# Design review of an antibody Fv against Streptomyces Sle1_107

The starting design was an antibody Fv, a pair of heavy and light variable domains, modelled against the Streptomyces protein Sle1_107. All structures here were computed, and every effect on binding is a prediction rather than a measurement.

Target sequence: MARFQIVTTDDQAHTEGEPSFAFQSLGHDSVRLTTYDHDGDYVVLRYEHGLELSIPEHRIKHIATTPAA

Starting design: VH: QVQLQESGPGLVKPSETLSLTCAVSGYSMNSNIAYGWIRQPPGKGLEWIGSIDVDGVRSYNPSLKSRVTISVDTSKNQFSLKLSSVTAADTAVYYCAGIDTTTREIDNWGQGTLVTVSS VL: QSVLTQPPSVSAAPGQKVTISCSGSSSSMKNLNISWYQQLPGTAPKKLIYDNNKRPSGIPDRFSGSKSGTSATLGITGLQTGDEADYYCGTVSVSFAAVFGGGTKLEIK

The two are predicted to dock like this:
């Protein structure tokens, strides 16, 4: 079960454990979203292999979380 | 016609922050073009530093990510690079570039600016 | 090491043909389009080939590109002394992360 989901104002969802194909030029067919952090005015999406995408806070609609069991 | 022009100090001391601005002219920034920073050490190849779109979404080269901040200011038609804790290895020509968001091609390059890291 | 590998140099006589290879080291490259950039001495790179095999307006048809799997090739025929430059292959992913080959110096002898 996913521990978090980040939804942007354009209704795109970024779900923990979901594969991303956005980094293929860097040599990765797919990488999974593992965690996120708040960093100043940004939410940093952290993927496998140290790959990142930073999204401004004002583009975040909500972050849904489930407590770790 | 889109034109890109880098500006900033050509000399930076070791351990300090390299700071560059790219002015975009002939085109108002919108979602059709994303922007990138690419550098080239003298006599060496091209290295992508990072990219940003007009909504502020950023991606960074993993080897540089801990030292890089890229920002966009659409009201000024500009985007910027900060590279912290520089060493002589950061001496390079720095290019700003325009990336077509649909085709993902680098259509436009600035003329480049040499930044030398030296005491 | 770059994910895209190019020979460091190639040479040929004026009027002849040369090819420049660009080999992807990862299977992730099979679904990405390759572009080629020409960098004349002392200048910024410029787009020479895009979408694997297409020429921008103003690029003569003696420049050609192809891609098979994870490997791409730039072909140049009718070589002119003005073609002496560095040539880079590159690709850009959905995140706008760009990767370039190491570059190939073309010498006209």
């Amino acid at each position: 079960m996913a521990r978090f989901q980040i939804v942007t104002t354009d209704d795109q969802a970024h779900t923990e454990g979901e594969p991303s194909f956005a980094f293929q030029s860097l040599g990765h067919d797919s990488v999974r979203l593992t965690t996120y952090d708040h960093d100043g005015d940004y939410v940093v999406l952290r993927y496998e292999h140290g790959l990142e995408l930073s999204i401004p806070e004002h583009r975040i609609k909500h972050i849904a979380t489930t407590p770790a069991a | 016609q889109v034109q890109l022009q880098e500006s900033g100090p050509g000399l930076v001391k070791p351990s300090e922050t390299l700071s560059l601005t790219c002015a975009v002219s002939g085109y108002s920034m919108n979602s059709n073009i994303a922007y990138g920073w690419i550098r080239q050490p003298p006599g060496k190849g091209l290295e992508w530093i990072g990219s940003i779109d007009v909504d502020g979404v950023r991606s960074y080269n993993p080897s540089l990510k801990s030292r890089v901040t890229i920002s966009v200011d659409t009201s000024k038609n500009q985007f910027s690079l900060k590279l912290s804790s520089v060493t002589a290895a950061d001496t390079a020509v720095y290019y700003c570039a325009g990336i077509d968001t649909t085709t993902r091609e680098i259509d436009n390059w600035g003329q480049g600016t040499l930044v030398t890291v030296s005491s | 090491q770059s994910v895209l590998t190019q020979p460091p140099s190639v040479s040929a006589a004026p009027g002849q043909k040369v090819t420049i290879s660009c080999s992807g080291s990862s299977s992730s490259m099979k679904n990405l389009n390759i572009s080629w950039y020409q960098q004349l001495p002392g200048t910024a790179p410029k787009k020479l080939i895009y979408d694997n095999n297409k020429r921008p307006s103003g690029i003569p048809d003696r420049f050609s590109g192809s891609k098979s799997g994870t490997s791409a090739t730039l072909g140049i025929t009718g070589l002119q002394t003005g073609d002496e430059a560095d040539y880079y292959c590159g690709t850009v992913s959905v995140s706008f992360a760009a990767v370039f080959g190491g570059g190939t110096k073309l010498e006209i002898k």

Residues are numbered sequentially along each chain. Antibody residues are marked heavy or light.

The light chain held the target stretch from A22 to D29. In CDR-L3, light S93, S95 and A97 hydrogen-bonded to target A22 and S25, while CDR-L1 lay along target Q24 to D29. The heavy chain met a neighbouring strand, where heavy R58 in CDR-H2 paired backbones with target S54. Salt bridges joined heavy D55 to target R59 and heavy K65 to target E52, and the framework residues heavy W48 and P62 covered target L26. Each variant was built on the current lead and compared with it, beginning with this design.

Variant 1. Heavy R58→K + light S95→T had a strongly negative predicted effect, and the pair was dropped. Heavy R58 had rested against target Y42 and S54, and light S95 had hydrogen-bonded to the backbone of target A22. Although both edits were chemically conservative, the complex could no longer be placed with confidence, leaving no new contacts to explain the loss.

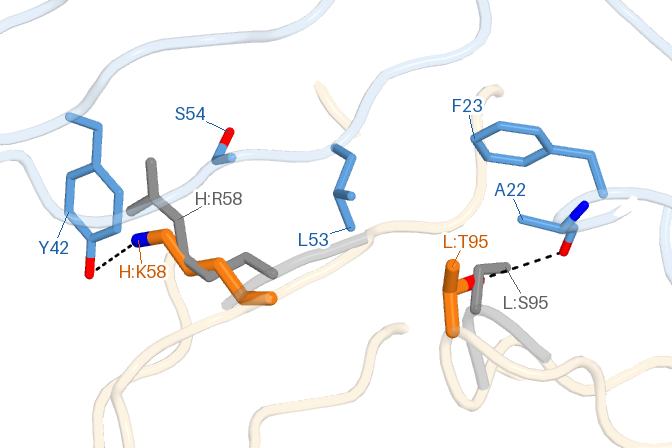
Heavy R58→K + light S95→T beside target A22, F23, Y42 and S54, with old side chains in gray, new ones in orange and target residues in blue. The close-ups each come from a single predicted structure, whose polar contacts are dashed; the text goes by what most predictions agree on, which may be fewer bonds.

Variant 2. For light S26→E + light S93→Y, the predicted effect was strongly negative. Light S26 had hydrogen-bonded to the backbone of target G27, and light S93 to target S25 and the A22 backbone. No reliable binding arrangement emerged. Larger side chains may not have fitted where serines lay so close to the target's main chain, but neither edit was isolated.

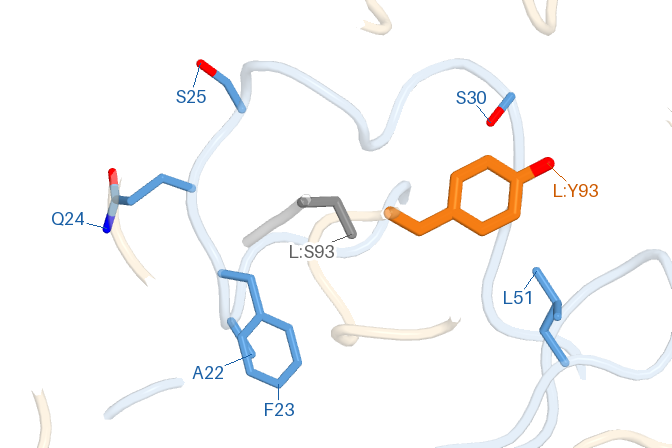
Light S93→Y among target A22, F23, Q24 and S25.

Variant 3. Light S27→G + light L32→A gave a large negative predicted effect. Light G27 exchanged the serine's hydrogen bond to target D29 for a backbone bond to target Q24. Light A32 only grazed Q24, whereas leucine had covered both Q24 and S25. Light S26 and S28 also lost hydrogen bonds, suggesting that the smaller residues loosened CDR-L1 as a whole.

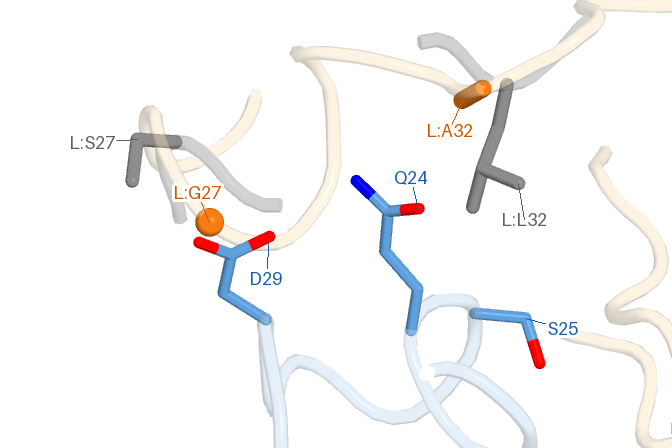
Light S27→G + light L32→A near target Q24, S25 and D29.

Variant 4. With light T91→H + light S93→G, the predicted effect was negative. Light H91 stayed against target S25 and added a hydrogen bond to its backbone. Light G93, however, gave up the serine's bonds to target A22 and S25 and its contact with F23, and light S26 left target G27. The new bond apparently did not make up for those losses.

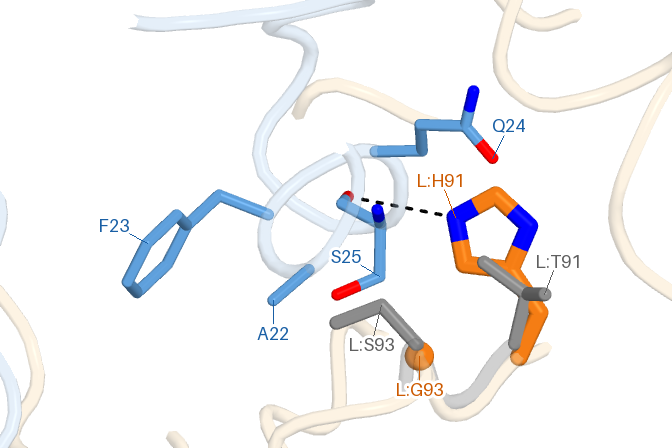
Light T91→H + light S93→G beside target A22, F23, Q24 and S25.

Variant 5. Light L32→I + light A98→T was negative in its predicted effect. Light I32 kept contact with target Q24 but lost S25, perhaps because isoleucine branches closer to the backbone than leucine does. Light T98 remained at the margin, brushing target S25 and L26. Light N31 gained a hydrogen bond to target D29, while light S26 and S28 lost theirs to the target backbone.

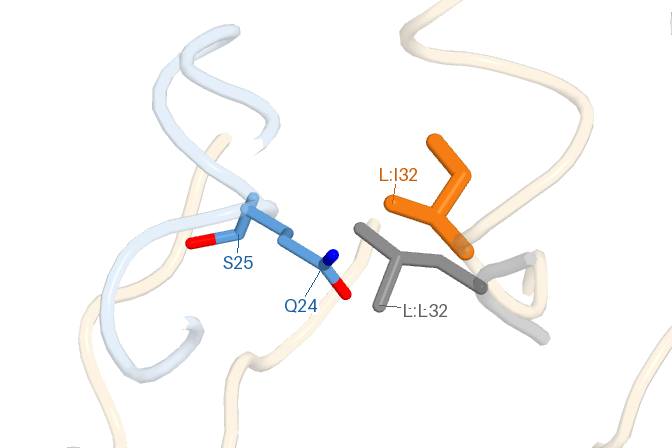
Light L32→I next to target Q24 and S25.

Variant 6. Heavy D55→R + light N31→V produced a sharply negative predicted effect. Heavy D55 had formed a salt bridge with target R59, while light N31 had only skimmed target Q24. Facing one arginine with another could have introduced repulsion, although the modelled complex was too uncertain to show this or to exclude a cost from the valine.

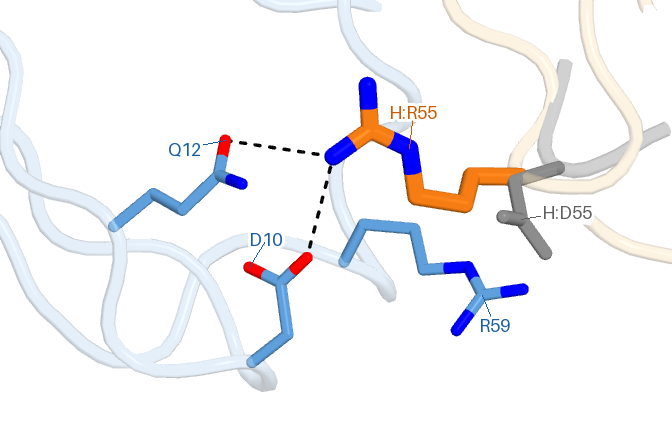
Heavy D55→R with target D10, Q12 and R59.

Variant 7. The predicted effect of heavy S59→Y + light S95→N was strongly negative. Heavy S59 had made only faint contact with target E52 and L53, and light S95 had been hydrogen-bonded to target A22. No dependable placement was found for the variant. Tyrosine may have been too bulky for its space, or asparagine may have upset the close fit at A22.

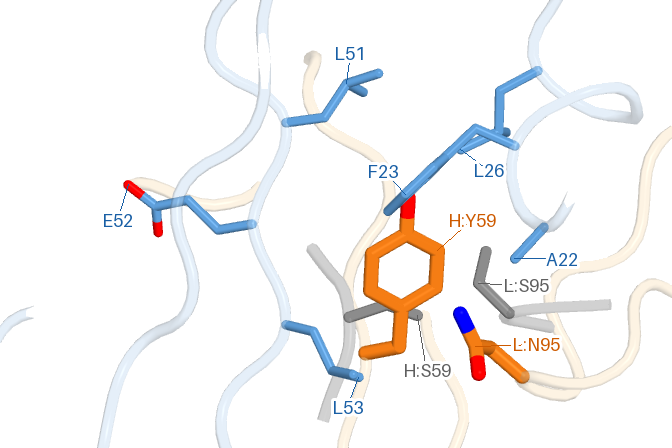
Heavy S59→Y + light S95→N near target A22, F23, E52 and L53.

Variant 8. Heavy D55→E + light S28→R came with a large negative predicted effect. Heavy E55 still touched target R59 but lost the salt bridge despite keeping its charge. Light S28 had reached target Q24, G27, H28 and D29, whereas arginine engaged only G27. Light S26 and M29 also lost their contacts, so a disturbed CDR-L1 was a plausible cause. The starting design remained the current lead.

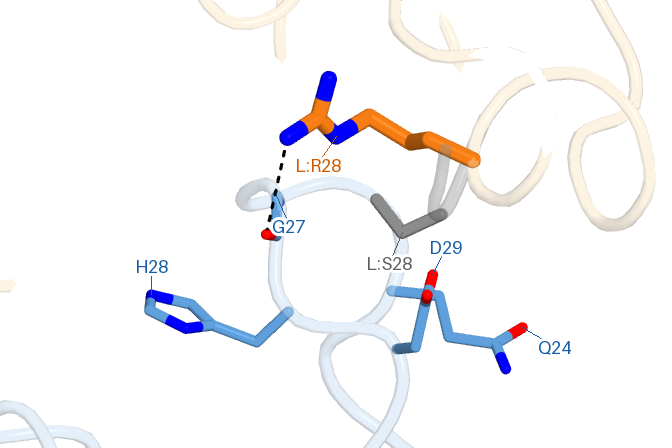
Light S28→R alongside target Q24, G27, H28 and D29.

Variant 9. Light V94→I + light V99→Q had a positive predicted effect, and both edits passed into the current lead. Light I94 lay against target A22 as valine had, with a little more nonpolar surface to offer. Light Q99 kept contact with target S25 but lost L26. No new contact accounted for the gain, and neither edit could be credited alone.

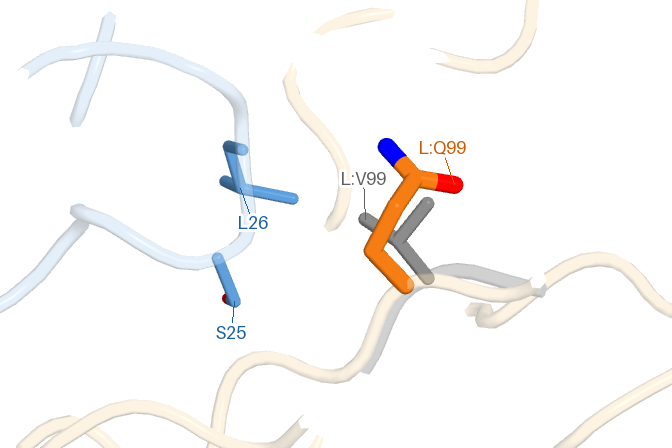
Light V99→Q beside target S25 and L26.

Variant 10. For heavy R58→L + heavy T103→Y, the predicted effect was positive, and this variant became the current lead. Heavy L58 preserved the backbone pairing with target S54 and the contacts with Y42 and S54, so these needed no positive charge. Leucine plausibly suited the aromatic ring of Y42. Heavy D55 also gained a backbone hydrogen bond to target R59. Heavy position 103, in CDR-H3, had no consistent target contact before or after, though an indirect contribution remained possible.

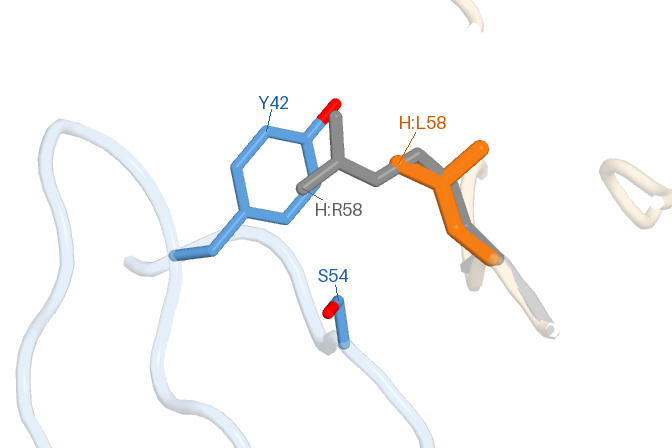
Heavy R58→L against target Y42 and S54.

Variant 11. Heavy S59→V + light S28→I gave a positive predicted effect, and the pair was carried forward. Where serine had only brushed the target, heavy V59 settled against target F23 and L53, a natural setting for a compact hydrophobic side chain. Light I28 lost the serine's hydrogen bond to target Q24 and scarcely reached it. Light I94 gained target F21, while light S95 lost F23 and its backbone pairing with A22. Better nonpolar contact probably outweighed the lost bonds.

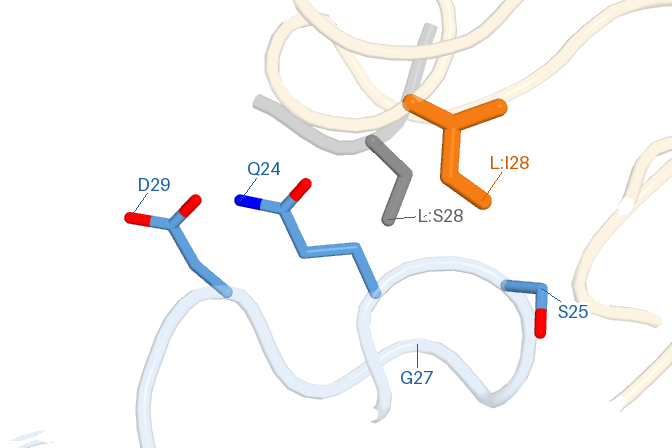
Light S28→I near target Q24, S25, G27 and D29.

Variant 12. With heavy V57→T + light Q99→V, the predicted effect was neutral, and the current lead stood. Heavy V57 had by now been touching target I55, and the similarly shaped threonine touched L53 instead. Light V99 met target S25 as glutamine had. This reversion hinted that glutamine was not essential to variant 9, although the accompanying edit could have masked a difference.

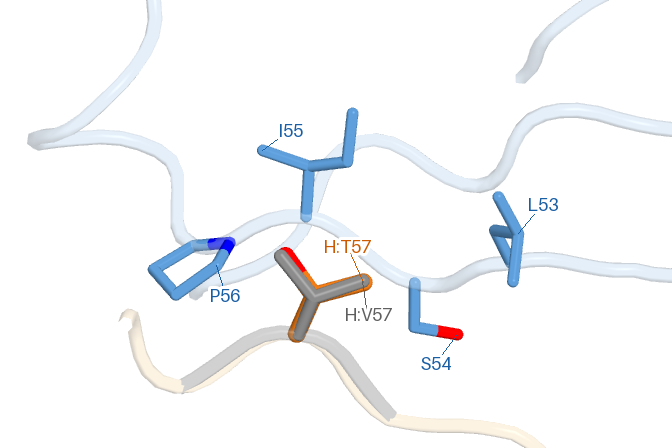
Heavy V57→T along target L53, S54, I55 and P56.

Variant 13. Heavy G56→T + light L32→H was strongly negative in its predicted effect. Heavy T56 stayed on the fringe of target Y42, S54 and P56, though replacing glycine may have strained the loop. Light H32 kept target Q24 but lost S25, as isoleucine had. Light S93 and I94 also lost target F23 and F21, respectively, suggesting that the disturbance reached CDR-L3.

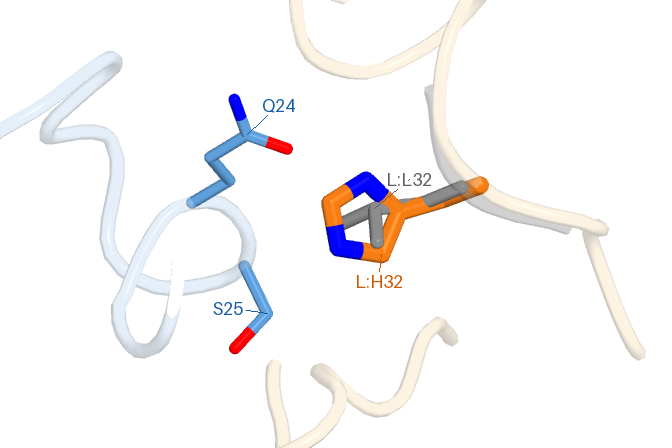
Light L32→H next to target Q24 and S25.

Variant 14. The predicted effect of heavy D55→V + light N31→Q was negligible, and neither edit was kept. Heavy V55 stayed against target R59 without the salt bridge or backbone hydrogen bond, and light Q31 touched target Q24 as asparagine had. The salt bridge therefore appeared dispensable in this lead, which made its loss alone an unconvincing explanation for variants 6 and 8.

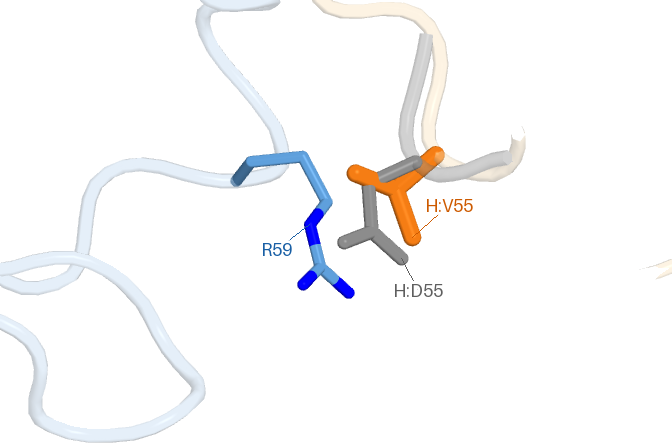
Heavy D55→V facing target R59.

Variant 15. Light I28→Q + light V92→Q had a neutral predicted effect and was not adopted. Light Q28 reached further in than isoleucine, touching target S25 and G27 and hydrogen-bonding to the S25 backbone. Light Q92, like valine, only skimmed S25. Light S27 switched its hydrogen bond from target D29 to Q24, and light V3 and N31 lost contacts, so gains and losses may have cancelled.

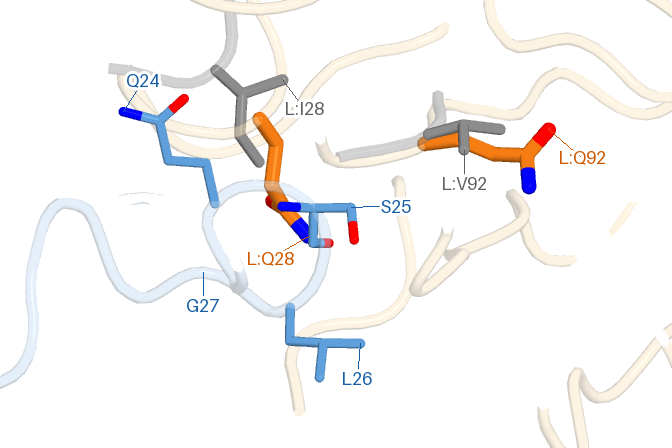
Light I28→Q + light V92→Q beside target Q24, S25, L26 and G27.

Variant 16. For heavy L58→I + light I28→T, the predicted effect was neither positive nor negative, leaving the current lead in place. Heavy I58 retained target Y42 and the backbone pairing with S54, though it lay less closely against S54. Light T28 restored the hydrogen bond to the target Q24 backbone that serine once made, while light S27 and S93 lost bonds to target D29 and S25. Either aliphatic residue seemed to serve at heavy position 58.

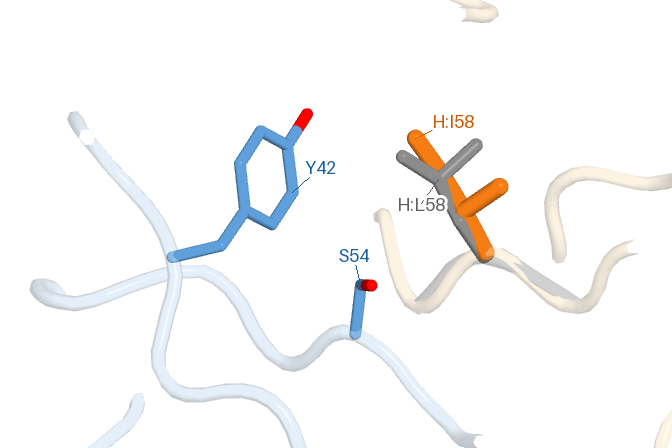
Heavy L58→I against target Y42 and S54.

Variant 17. Light I28→Y + light V92→I had no appreciable predicted effect and was set aside. Light Y28 touched target S25 and G27 and hydrogen-bonded to the S25 backbone, while light I92 stayed peripheral. Light N31 replaced light S27 as the partner of target D29, and light T91 lost target S25. CDR-L1 evidently had room for a large neutral residue here, but seemed to gain little from it.

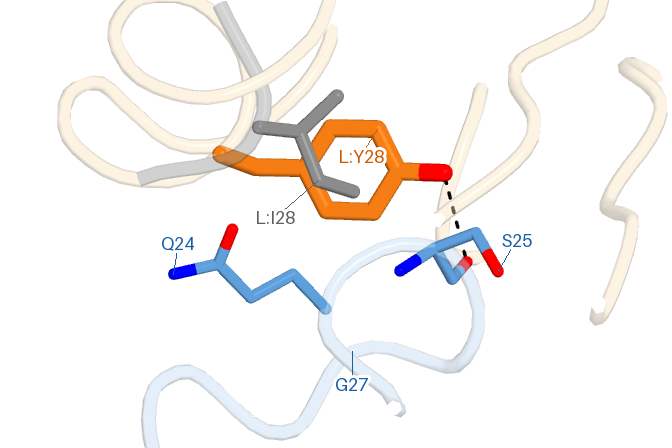
Light I28→Y near target Q24, S25 and G27.

Variant 18. Light S95→A + light F96→S had a negative predicted effect and was dropped. Light A95 regained the backbone pairing with target A22 but lacked the hydroxyl that had bonded to it. Light position 96 made no lasting target contact with either residue. Elsewhere, heavy V59 lost target L53, light I94 lost target F21, and light S93 lost a hydrogen bond to target S25. The phenylalanine may have supported these neighbours, though its role could not be separated from the serine's.

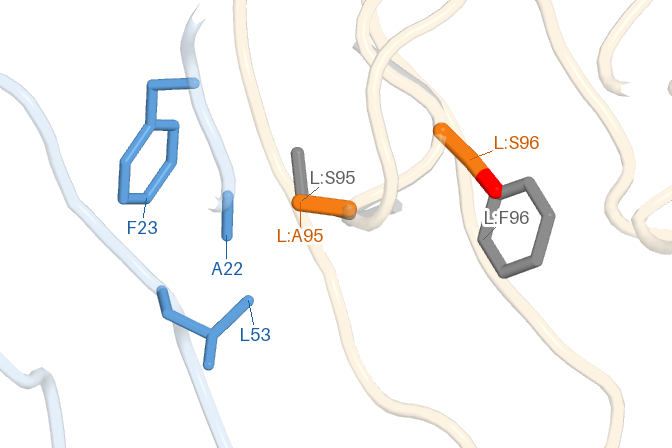
Light S95→A + light F96→S with target A22, F23 and L53.

The best design overall was variant 11, whose predicted effect relative to the start was strongly positive and whose interface was modelled with confidence. It carried heavy R58→L + heavy S59→V + heavy T103→Y + light S28→I + light V94→I + light V99→Q.

Final design: VH: QVQLQESGPGLVKPSETLSLTCAVSGYSMNSNIAYGWIRQPPGKGLEWIGSIDVDGVLVYNPSLKSRVTISVDTSKNQFSLKLSSVTAADTAVYYCAGIDTTYREIDNWGQGTLVTVSS VL: QSVLTQPPSVSAAPGQKVTISCSGSSSIMKNLNISWYQQLPGTAPKKLIYDNNKRPSGIPDRFSGSKSGTSATLGITGLQTGDEADYYCGTVSISFAAQFGGGTKLEIK

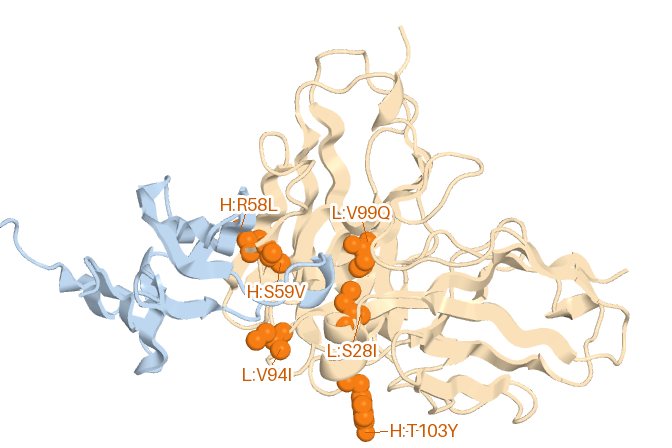
The whole final complex, with the target in pale blue, the antibody in pale orange and side chains that differ from the start as orange spheres.

Because every edit was tested in a pair, the preferences at single positions remain inferences. Along the target's strand, the predictions favored aliphatic side chains: leucine or isoleucine at heavy 58 against target Y42, with the backbone pairing to S54 intact, and valine at heavy 59 against target F23 and L53. Heavy W48, P62 and K65 met target L26, L51 and E52 in both the starting and final designs, but were never varied.

Along target F21 to S25, the predictions favored small hydrogen-bonding serines at light 93 and 95, with the hydrophobic light I94 between them and light L32 spanning target Q24 and S25. Every variant that replaced light L32, S93 or S95 had a negative predicted effect. Light 28 accepted neutral residues of many sizes, light 92 and 99 were also permissive, and heavy 55 tolerated aspartate or valine beside target R59.

The predictions argued against arginine or glutamate at heavy 55, tyrosine at heavy 59 and arginine at light 28, and for caution in replacing heavy G56 or light F96. Overall, they favored snug nonpolar contact around target F21, F23, Y42 and L53, with the hydrogen bonds to target A22 and S25 preserved.